The target was a type II toxin-antitoxin system RelE/ParE family toxin.

Target sequence: MSPEHGARRSQVVMVEPALTQLAKFTASETHRLDRAIVAISVNPKIGTSVPDTLLRDYTDDVDGVRVIYYVTALGTITIVAYVEA

Starting binder: MEIELDKEEFEEILELLEEKIDILKAAVLDFPNYMVYIIEIEFGGKEIVLVAEYNKKNDRIKLRIIEYDDDDDDIDDEILYKIIKFILKKLNR

Predicted starting complex, target first:
């Protein structure tokens, strides 16, 4: 059933080195990262543009999480390449 | 979908893509142990994203093909299949 017209989210895909970093996260770090990923998926422009690159930097000082990611031209897919928590 | 390649095979695929397919946007991300290529293409009226993860330690590349999947809606496996078939045919002769 797809009856409601909800806001579309960007599909988040993890790539290296973020995959290797994520494999080392504790459950707590993973939960904090997940909140950041949700925030990015709903609003891919939330992160700050990284100068001279096509990347964005989302840093949440409250959760202590940093995500470096790339947003596709249509905003439909977000590639996460680096994470810290 | 994920395909393992060596560097020469990947370069051949890149040349074919640039020649035959509209590349919407491309980026290269350079990390200490990995180089990540992100290639956005338009095929059959759809956005398809190729991600190649080059492992600098073993010179192997994993090529992933990503389509937008809003709801596991399995549309256009046919388009993805055509791209994979094209790539595999090129590699297999």

All structures and outcomes below came from model predictions, and none was measured experimentally.

## Mutant 1: Tyr68→Leu

Binder loop residue Tyr68 hydrogen-bonded to the backbone of target Arg9 and lay against target Gln11, Thr76 and Ile77. Tyr68→Leu was predicted to be neutral, and the starting design remained the incumbent. Leucine retained only Thr76 and Ile77, while binder Glu67 gained a backbone hydrogen bond to target Gln11, possibly offsetting the loss.

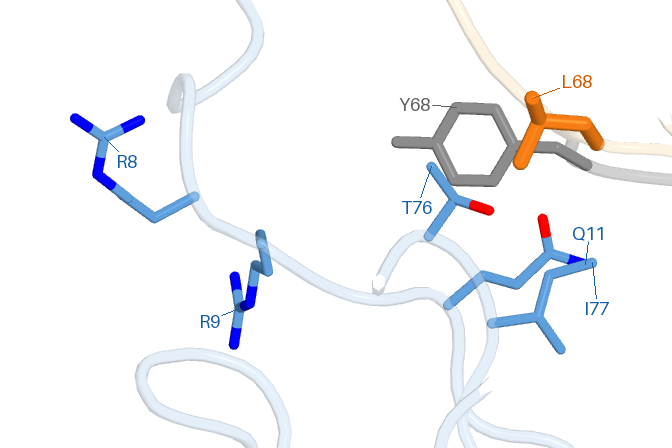
Tyr68→Leu near target Arg9, Gln11, Thr76 and Ile77, with the old side chain gray, the new one orange and target residues blue. Here and below, any dashes link polar atoms that lie close in one sampled model; the discussion ignores those that don't recur across predictions.

## Mutant 2: Ile38→Val + Glu40→Arg

On the binder's third strand, Ile38 contacted target Tyr70 and Ile79, while Glu40 touched target Thr72 and hydrogen-bonded to Tyr70 and the Ala73 backbone. The modelled interface deteriorated sharply. Valine kept both partners, but arginine reached only Ala73. Lost hydrogen bonds, charge reversal or valine's smaller surface could each have contributed.

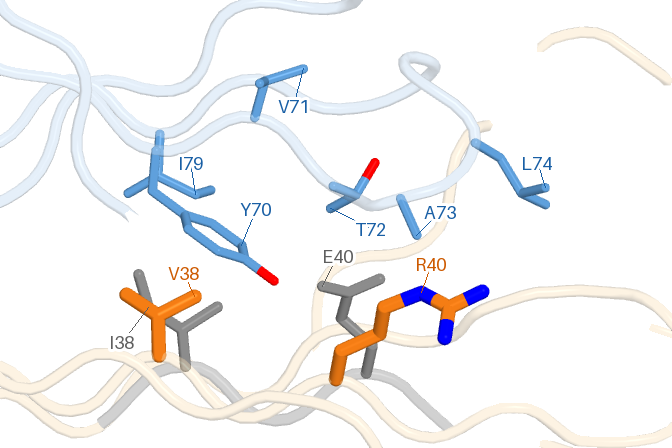
Ile38→Val + Glu40→Arg near target Tyr70, Thr72, Ala73 and Ile79.

## Mutant 3: Tyr34→Arg + Arg64→Ile

Binder Tyr34, on the third strand, rested on target Glu16 and Pro17, and Arg64, on the fifth, hydrogen-bonded to the target Met14 backbone. The pair was predicted to be deleterious. Arg34 retained tyrosine's partners, but Ile64, whose side chain cannot donate a hydrogen bond, only grazed target Val15. Losing that bond or the ring against proline may have been responsible.

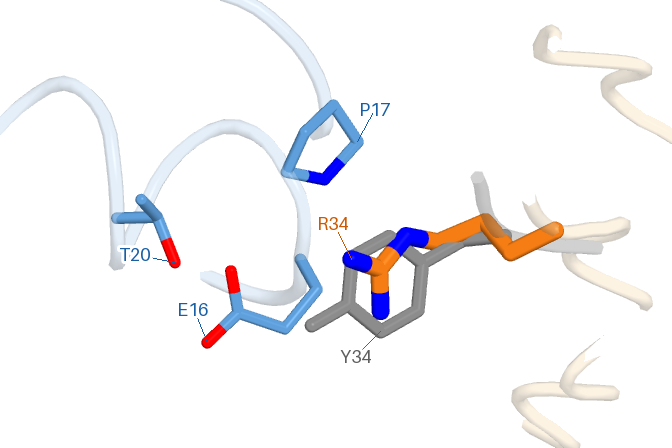
Tyr34→Arg near target Glu16 and Pro17.

## Mutant 4: Tyr34→Ser + Glu53→Ala

Like Tyr34, the binder's fourth-strand Glu53 contacted target Glu16, hydrogen-bonding to its backbone and also touching Val15. With both side chains shortened, the modelled interface deteriorated. Ser34 scarcely reached target Pro17, and Ala53 scarcely reached Glu16, suggesting that these residues were too small to cover the patch.

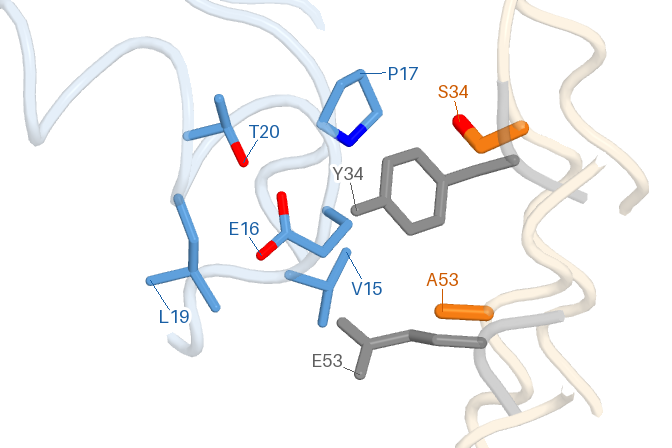
Tyr34→Ser + Glu53→Ala near target Val15, Glu16 and Pro17.

## Mutant 5: Leu24→Ile

Leu24, on the binder's second strand, had no persistent target contact. The modelled interface was essentially unchanged by this mutation. Isoleucine merely brushed target Ala73, consistent with a conservative exchange at the periphery.

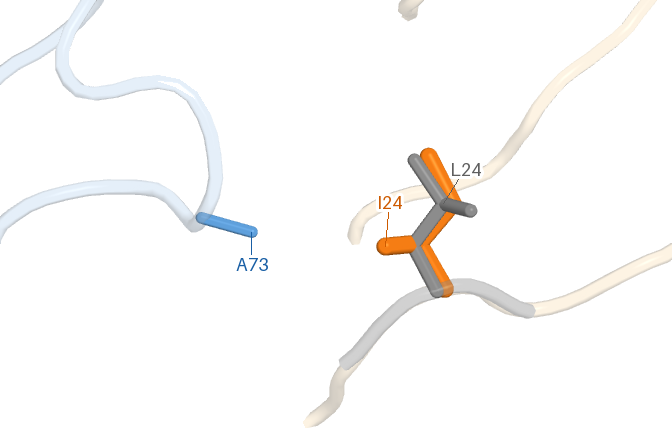
Leu24→Ile near target Ala73.

## Mutant 6: Ile66→Lys

Ile66, on the binder's fifth strand, sat against target Val13 and Ile77. Lysine here was predicted to be deleterious. It kept Val13 but lost Ile77, and binder Phe31 separated from target Tyr82. A charged side chain probably suited this hydrophobic patch poorly.

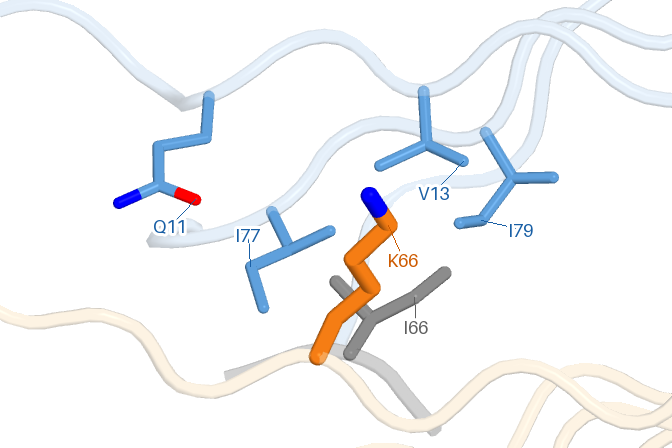
Ile66→Lys near target Val13 and Ile77.

## Mutant 7: Glu53→Trp

Binder Glu53 contacted target Val15 and hydrogen-bonded to the Glu16 backbone. A large deterioration of the modelled interface followed its replacement. Tryptophan touched both residues without forming the hydrogen bond, and binder Arg64 lost its bond to the target Met14 backbone. The bulky ring likely disturbed polar pairing along this stretch.

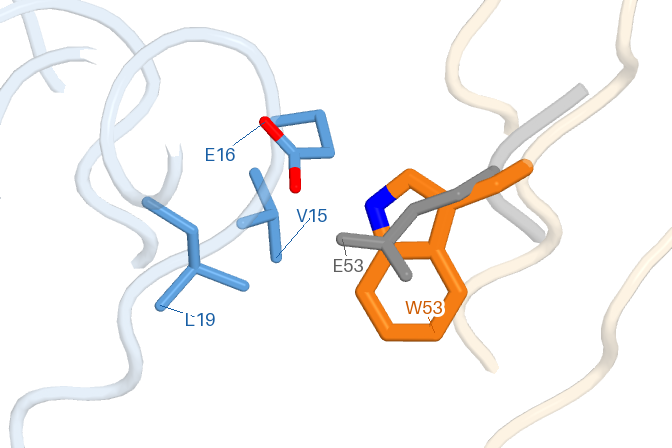
Glu53→Trp near target Val15 and Glu16.

## Mutant 8: Glu47→His + Ile66→Arg

Glu47, on the binder's fourth strand, hydrogen-bonded to target Thr72 and Thr76 and touched Leu74; Ile66 covered target Val13 and Ile77. The combination was predicted to be deleterious. Histidine retained only Leu74, and arginine made no lasting contact. The result echoed Ile66→Lys, although the lost threonine bonds may also have mattered.

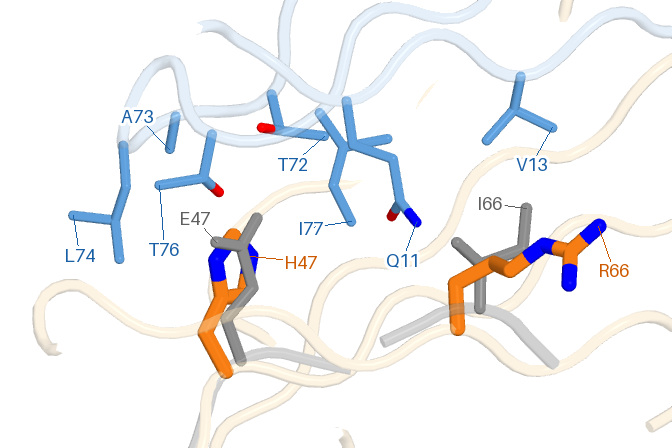
Glu47→His + Ile66→Arg near target Val13, Thr72, Leu74, Thr76 and Ile77.

## Mutant 9: Glu9→Gln

Glu9 lay in the binder's first helix, without stable target contact. Removing its charge was predicted to be neutral. Glutamine also stayed clear of the target, which probably explained the indifference.

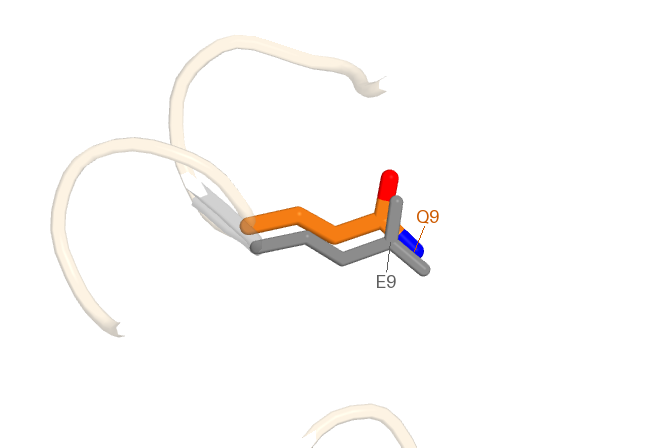
Glu9→Gln, with no target residue near enough to be drawn.

## Mutant 10: Tyr34→Glu + Glu47→Ala

Binder Tyr34 covered target Glu16 and Pro17, and Glu47 bonded to target Thr72 and Thr76. This mutant was predicted to be strongly deleterious. Ala47 lost contact with the target, while Glu34 kept its partners but placed a negative charge beside Glu16. Repulsion and missing hydrogen bonds were both plausible causes.

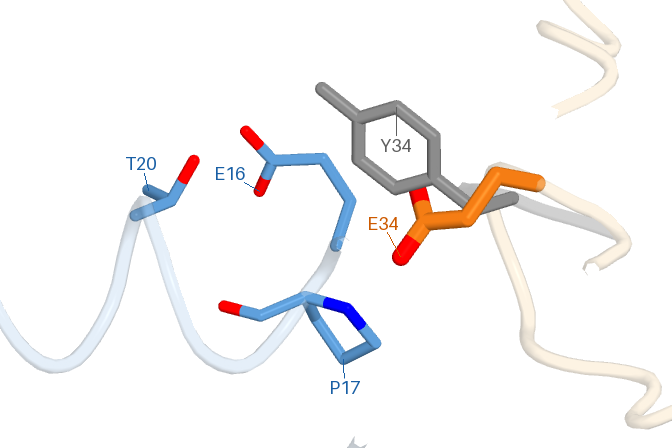
Tyr34→Glu near target Glu16 and Pro17.

## Mutant 11: Phe31→Tyr + Tyr68→Phe

The binder's second-strand Phe31 nestled against target Pro17, Ala81 and Tyr82, while Tyr68 bonded to the target Arg9 backbone. The modelled interface deteriorated markedly. Tyr31 retained only Pro17, and Phe68 lost the hydrogen bond but kept its other contacts. Because leucine had been tolerated at position 68, the added hydroxyl at 31 was the likelier cause, though it was not tested alone.

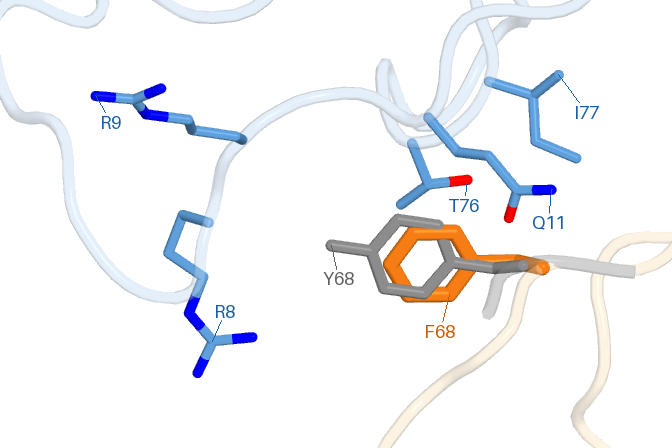
Tyr68→Phe near target Arg9, Gln11, Thr76 and Ile77.

## Mutant 12: Tyr34→Trp

Binder Tyr34 lay over target Glu16 and Pro17. With tryptophan in its place, the modelled interface improved, and this mutant became the incumbent. The partners were unchanged, so contacts alone did not explain the gain; the broader ring may have covered the proline more fully.

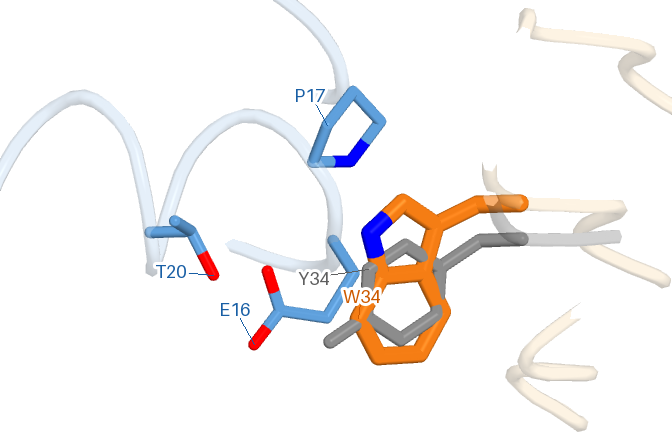
Tyr34→Trp near target Glu16 and Pro17.

## Mutant 13: Glu40→Asp + Arg64→Lys

In the new incumbent, Glu40 hydrogen-bonded to target Tyr70 and the Ala73 backbone, and Arg64 to the target Met14 backbone. These charge-preserving mutations were together predicted to be neutral and were not retained. The bonds to Tyr70 and Met14 disappeared, but Asp40 kept the one to Ala73. New contacts from binder Leu24, Lys25 and Glu47 to target Ala73 may have compensated.

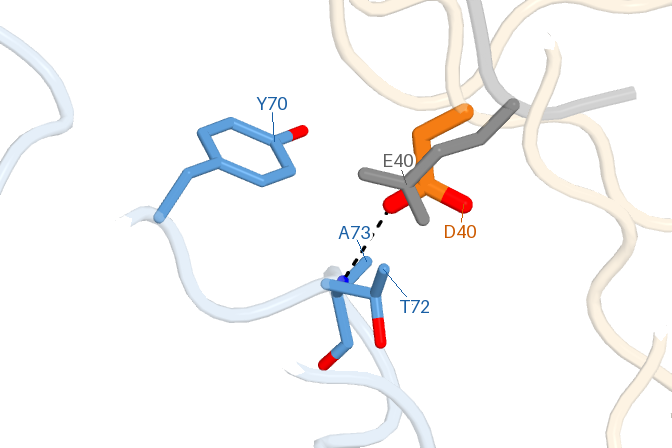
Glu40→Asp near target Tyr70, Thr72 and Ala73.

## Mutant 14: Tyr68→Leu

In the Trp34 background, binder Tyr68 touched target Gln11, Thr76 and Ile77. Leucine left the modelled interface about level with the incumbent's and was not carried forward. Only the Gln11 contact was lost, suggesting that a smaller hydrophobic residue sufficed.

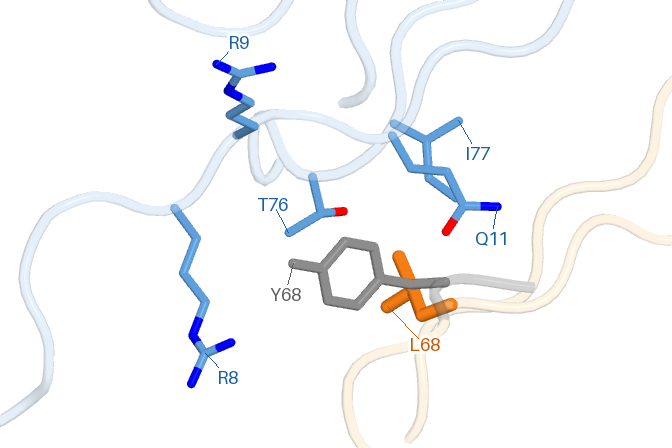
Tyr68→Leu near target Gln11, Thr76 and Ile77.

## Mutant 15: Glu9→Gln + Tyr68→Leu

This mutant altered both the binder's noncontacting Glu9 and Tyr68, which adjoined target Gln11, Thr76 and Ile77. The predicted effect was neutral, and the incumbent stood. Gln9 remained outside the interface and Leu68 again kept Thr76 and Ile77, much as each had separately.

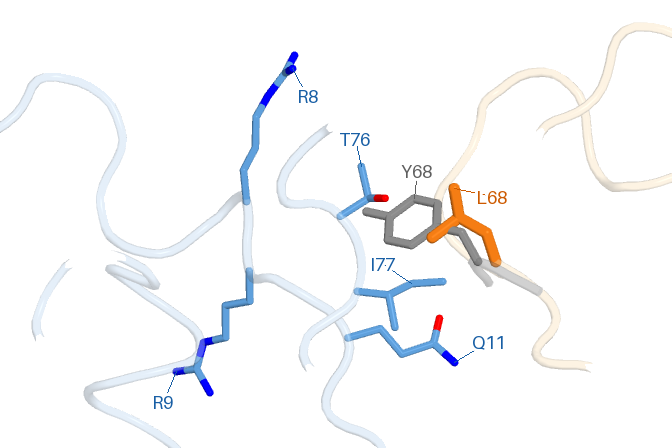
Tyr68→Leu beside target Gln11, Thr76 and Ile77.

## Mutant 16: Trp34→Phe + Ile38→Lys

Binder Trp34 covered target Glu16 and Pro17, and Ile38 met target Tyr70 and Ile79. The pair was predicted to be severely deleterious. The binder could not be placed reliably, so no new contacts could be assigned. Burying lysine's charge against a largely hydrophobic surface was a plausible cause, but the smaller ring at 34 could have contributed.

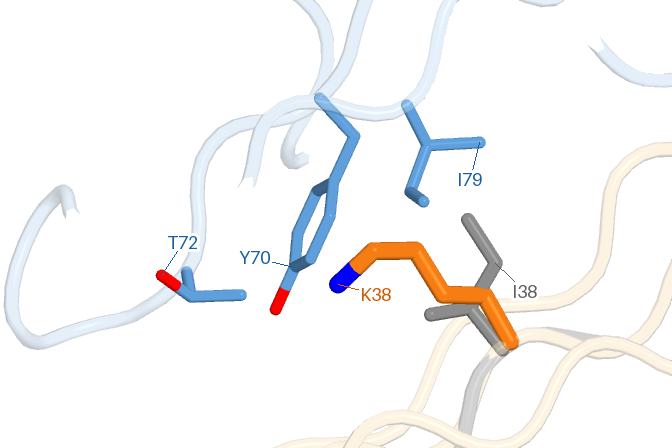
Ile38→Lys near target Tyr70 and Ile79.

## Mutant 17: Lys25→Val + Glu40→Phe

The binder's second-strand Lys25 leaned on target Leu54 and Tyr70, while Glu40 touched target Thr72 and bonded to Tyr70 and the Ala73 backbone. The combination was predicted to be beneficial and became the incumbent.

Val25 had no consistent target contact, and Phe40 lay against target Thr72 and Ala73. Binder Glu47 gained hydrogen bonds to the target's Ala73 and Leu74 backbone, and binder Ala26 replaced Ala27 against target Tyr70. Contacts with target Leu55 and Ala81 were lost. A closer fit around the target's Thr72–Thr76 loop may have outweighed the losses, but neither mutation could be credited alone.

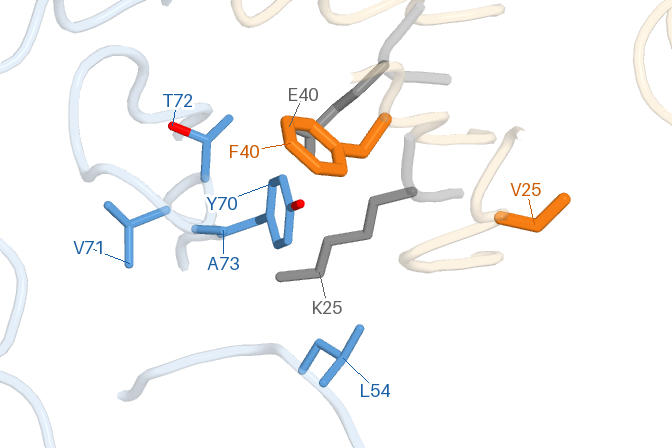
Lys25→Val + Glu40→Phe near target Leu54, Tyr70, Thr72 and Ala73.

## Mutant 18: Val25→Asn + Phe40→Asp

Binder Val25 stood clear of the target, and Phe40 rested on target Thr72 and Ala73. With polar residues at both positions, the modelled interface deteriorated. Asn25 reached target Leu54, and Asp40 restored hydrogen bonds to Tyr70 and the Ala73 backbone. However, binder Glu47 lost a bond to the target Thr76 backbone, and binder Asp70 lost its salt bridge with target Arg8. The recovered bonds apparently did not make up for these losses and the removal of nonpolar surface.

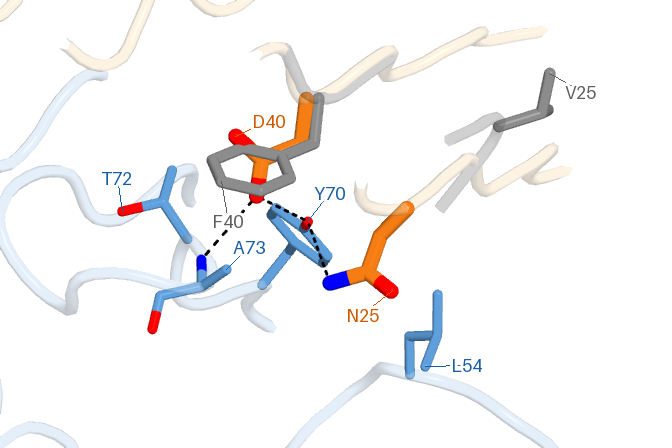
Val25→Asn + Phe40→Asp near target Leu54, Tyr70, Thr72 and Ala73.

## Final design and target preferences

The best design was mutant 17, carrying Lys25→Val + Tyr34→Trp + Glu40→Phe. Its interface was modelled with confidence and was greatly improved over the starting one.

Final binder: MEIELDKEEFEEILELLEEKIDILVAAVLDFPNWMVYIIFIEFGGKEIVLVAEYNKKNDRIKLRIIEYDDDDDDIDDEILYKIIKFILKKLNR

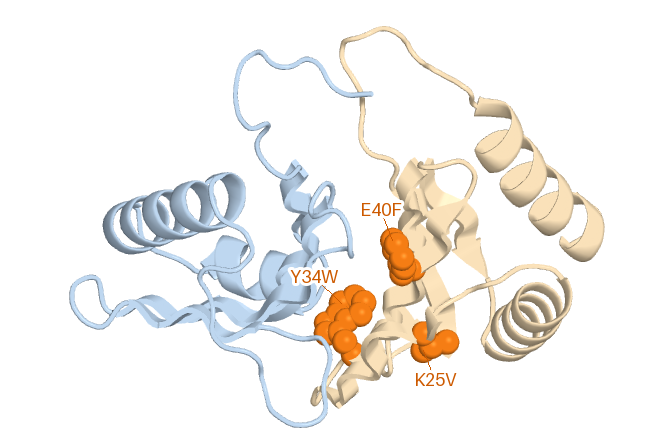
The final complex, with the target pale blue, the binder pale orange and side chains that differ from the start as orange spheres.

The predictions favored a hydrophobic binder sheet, with Ile38, Val49, Val51 and Ile66 covering target Val13, Val15, Tyr70, Ile77 and Ile79. They also favored aromatic binder residues around it: Phe31 against target Pro17 and Tyr82, Trp34 over target Glu16 and Pro17, and Phe40, paired with Val25, beside target Thr72 and Ala73.

Among polar binder residues, the predictions favored keeping Glu47 for the target's Thr72–Thr76 loop and Glu53 for the target Glu16 backbone. Arg64 bonded to the target Met14 backbone, although lysine was tolerated alongside Asp40. Binder position 68 accepted tyrosine or leucine, and conservative changes at 9 and 24 mattered little.

The clearest changes to avoid were positive charge at binder position 66 and tryptophan at 53. On evidence from paired mutations only, the predictions also disfavored tyrosine at 31, small or charged residues at 34, lysine at 38, arginine at 40 and loss of the carboxylate at 47.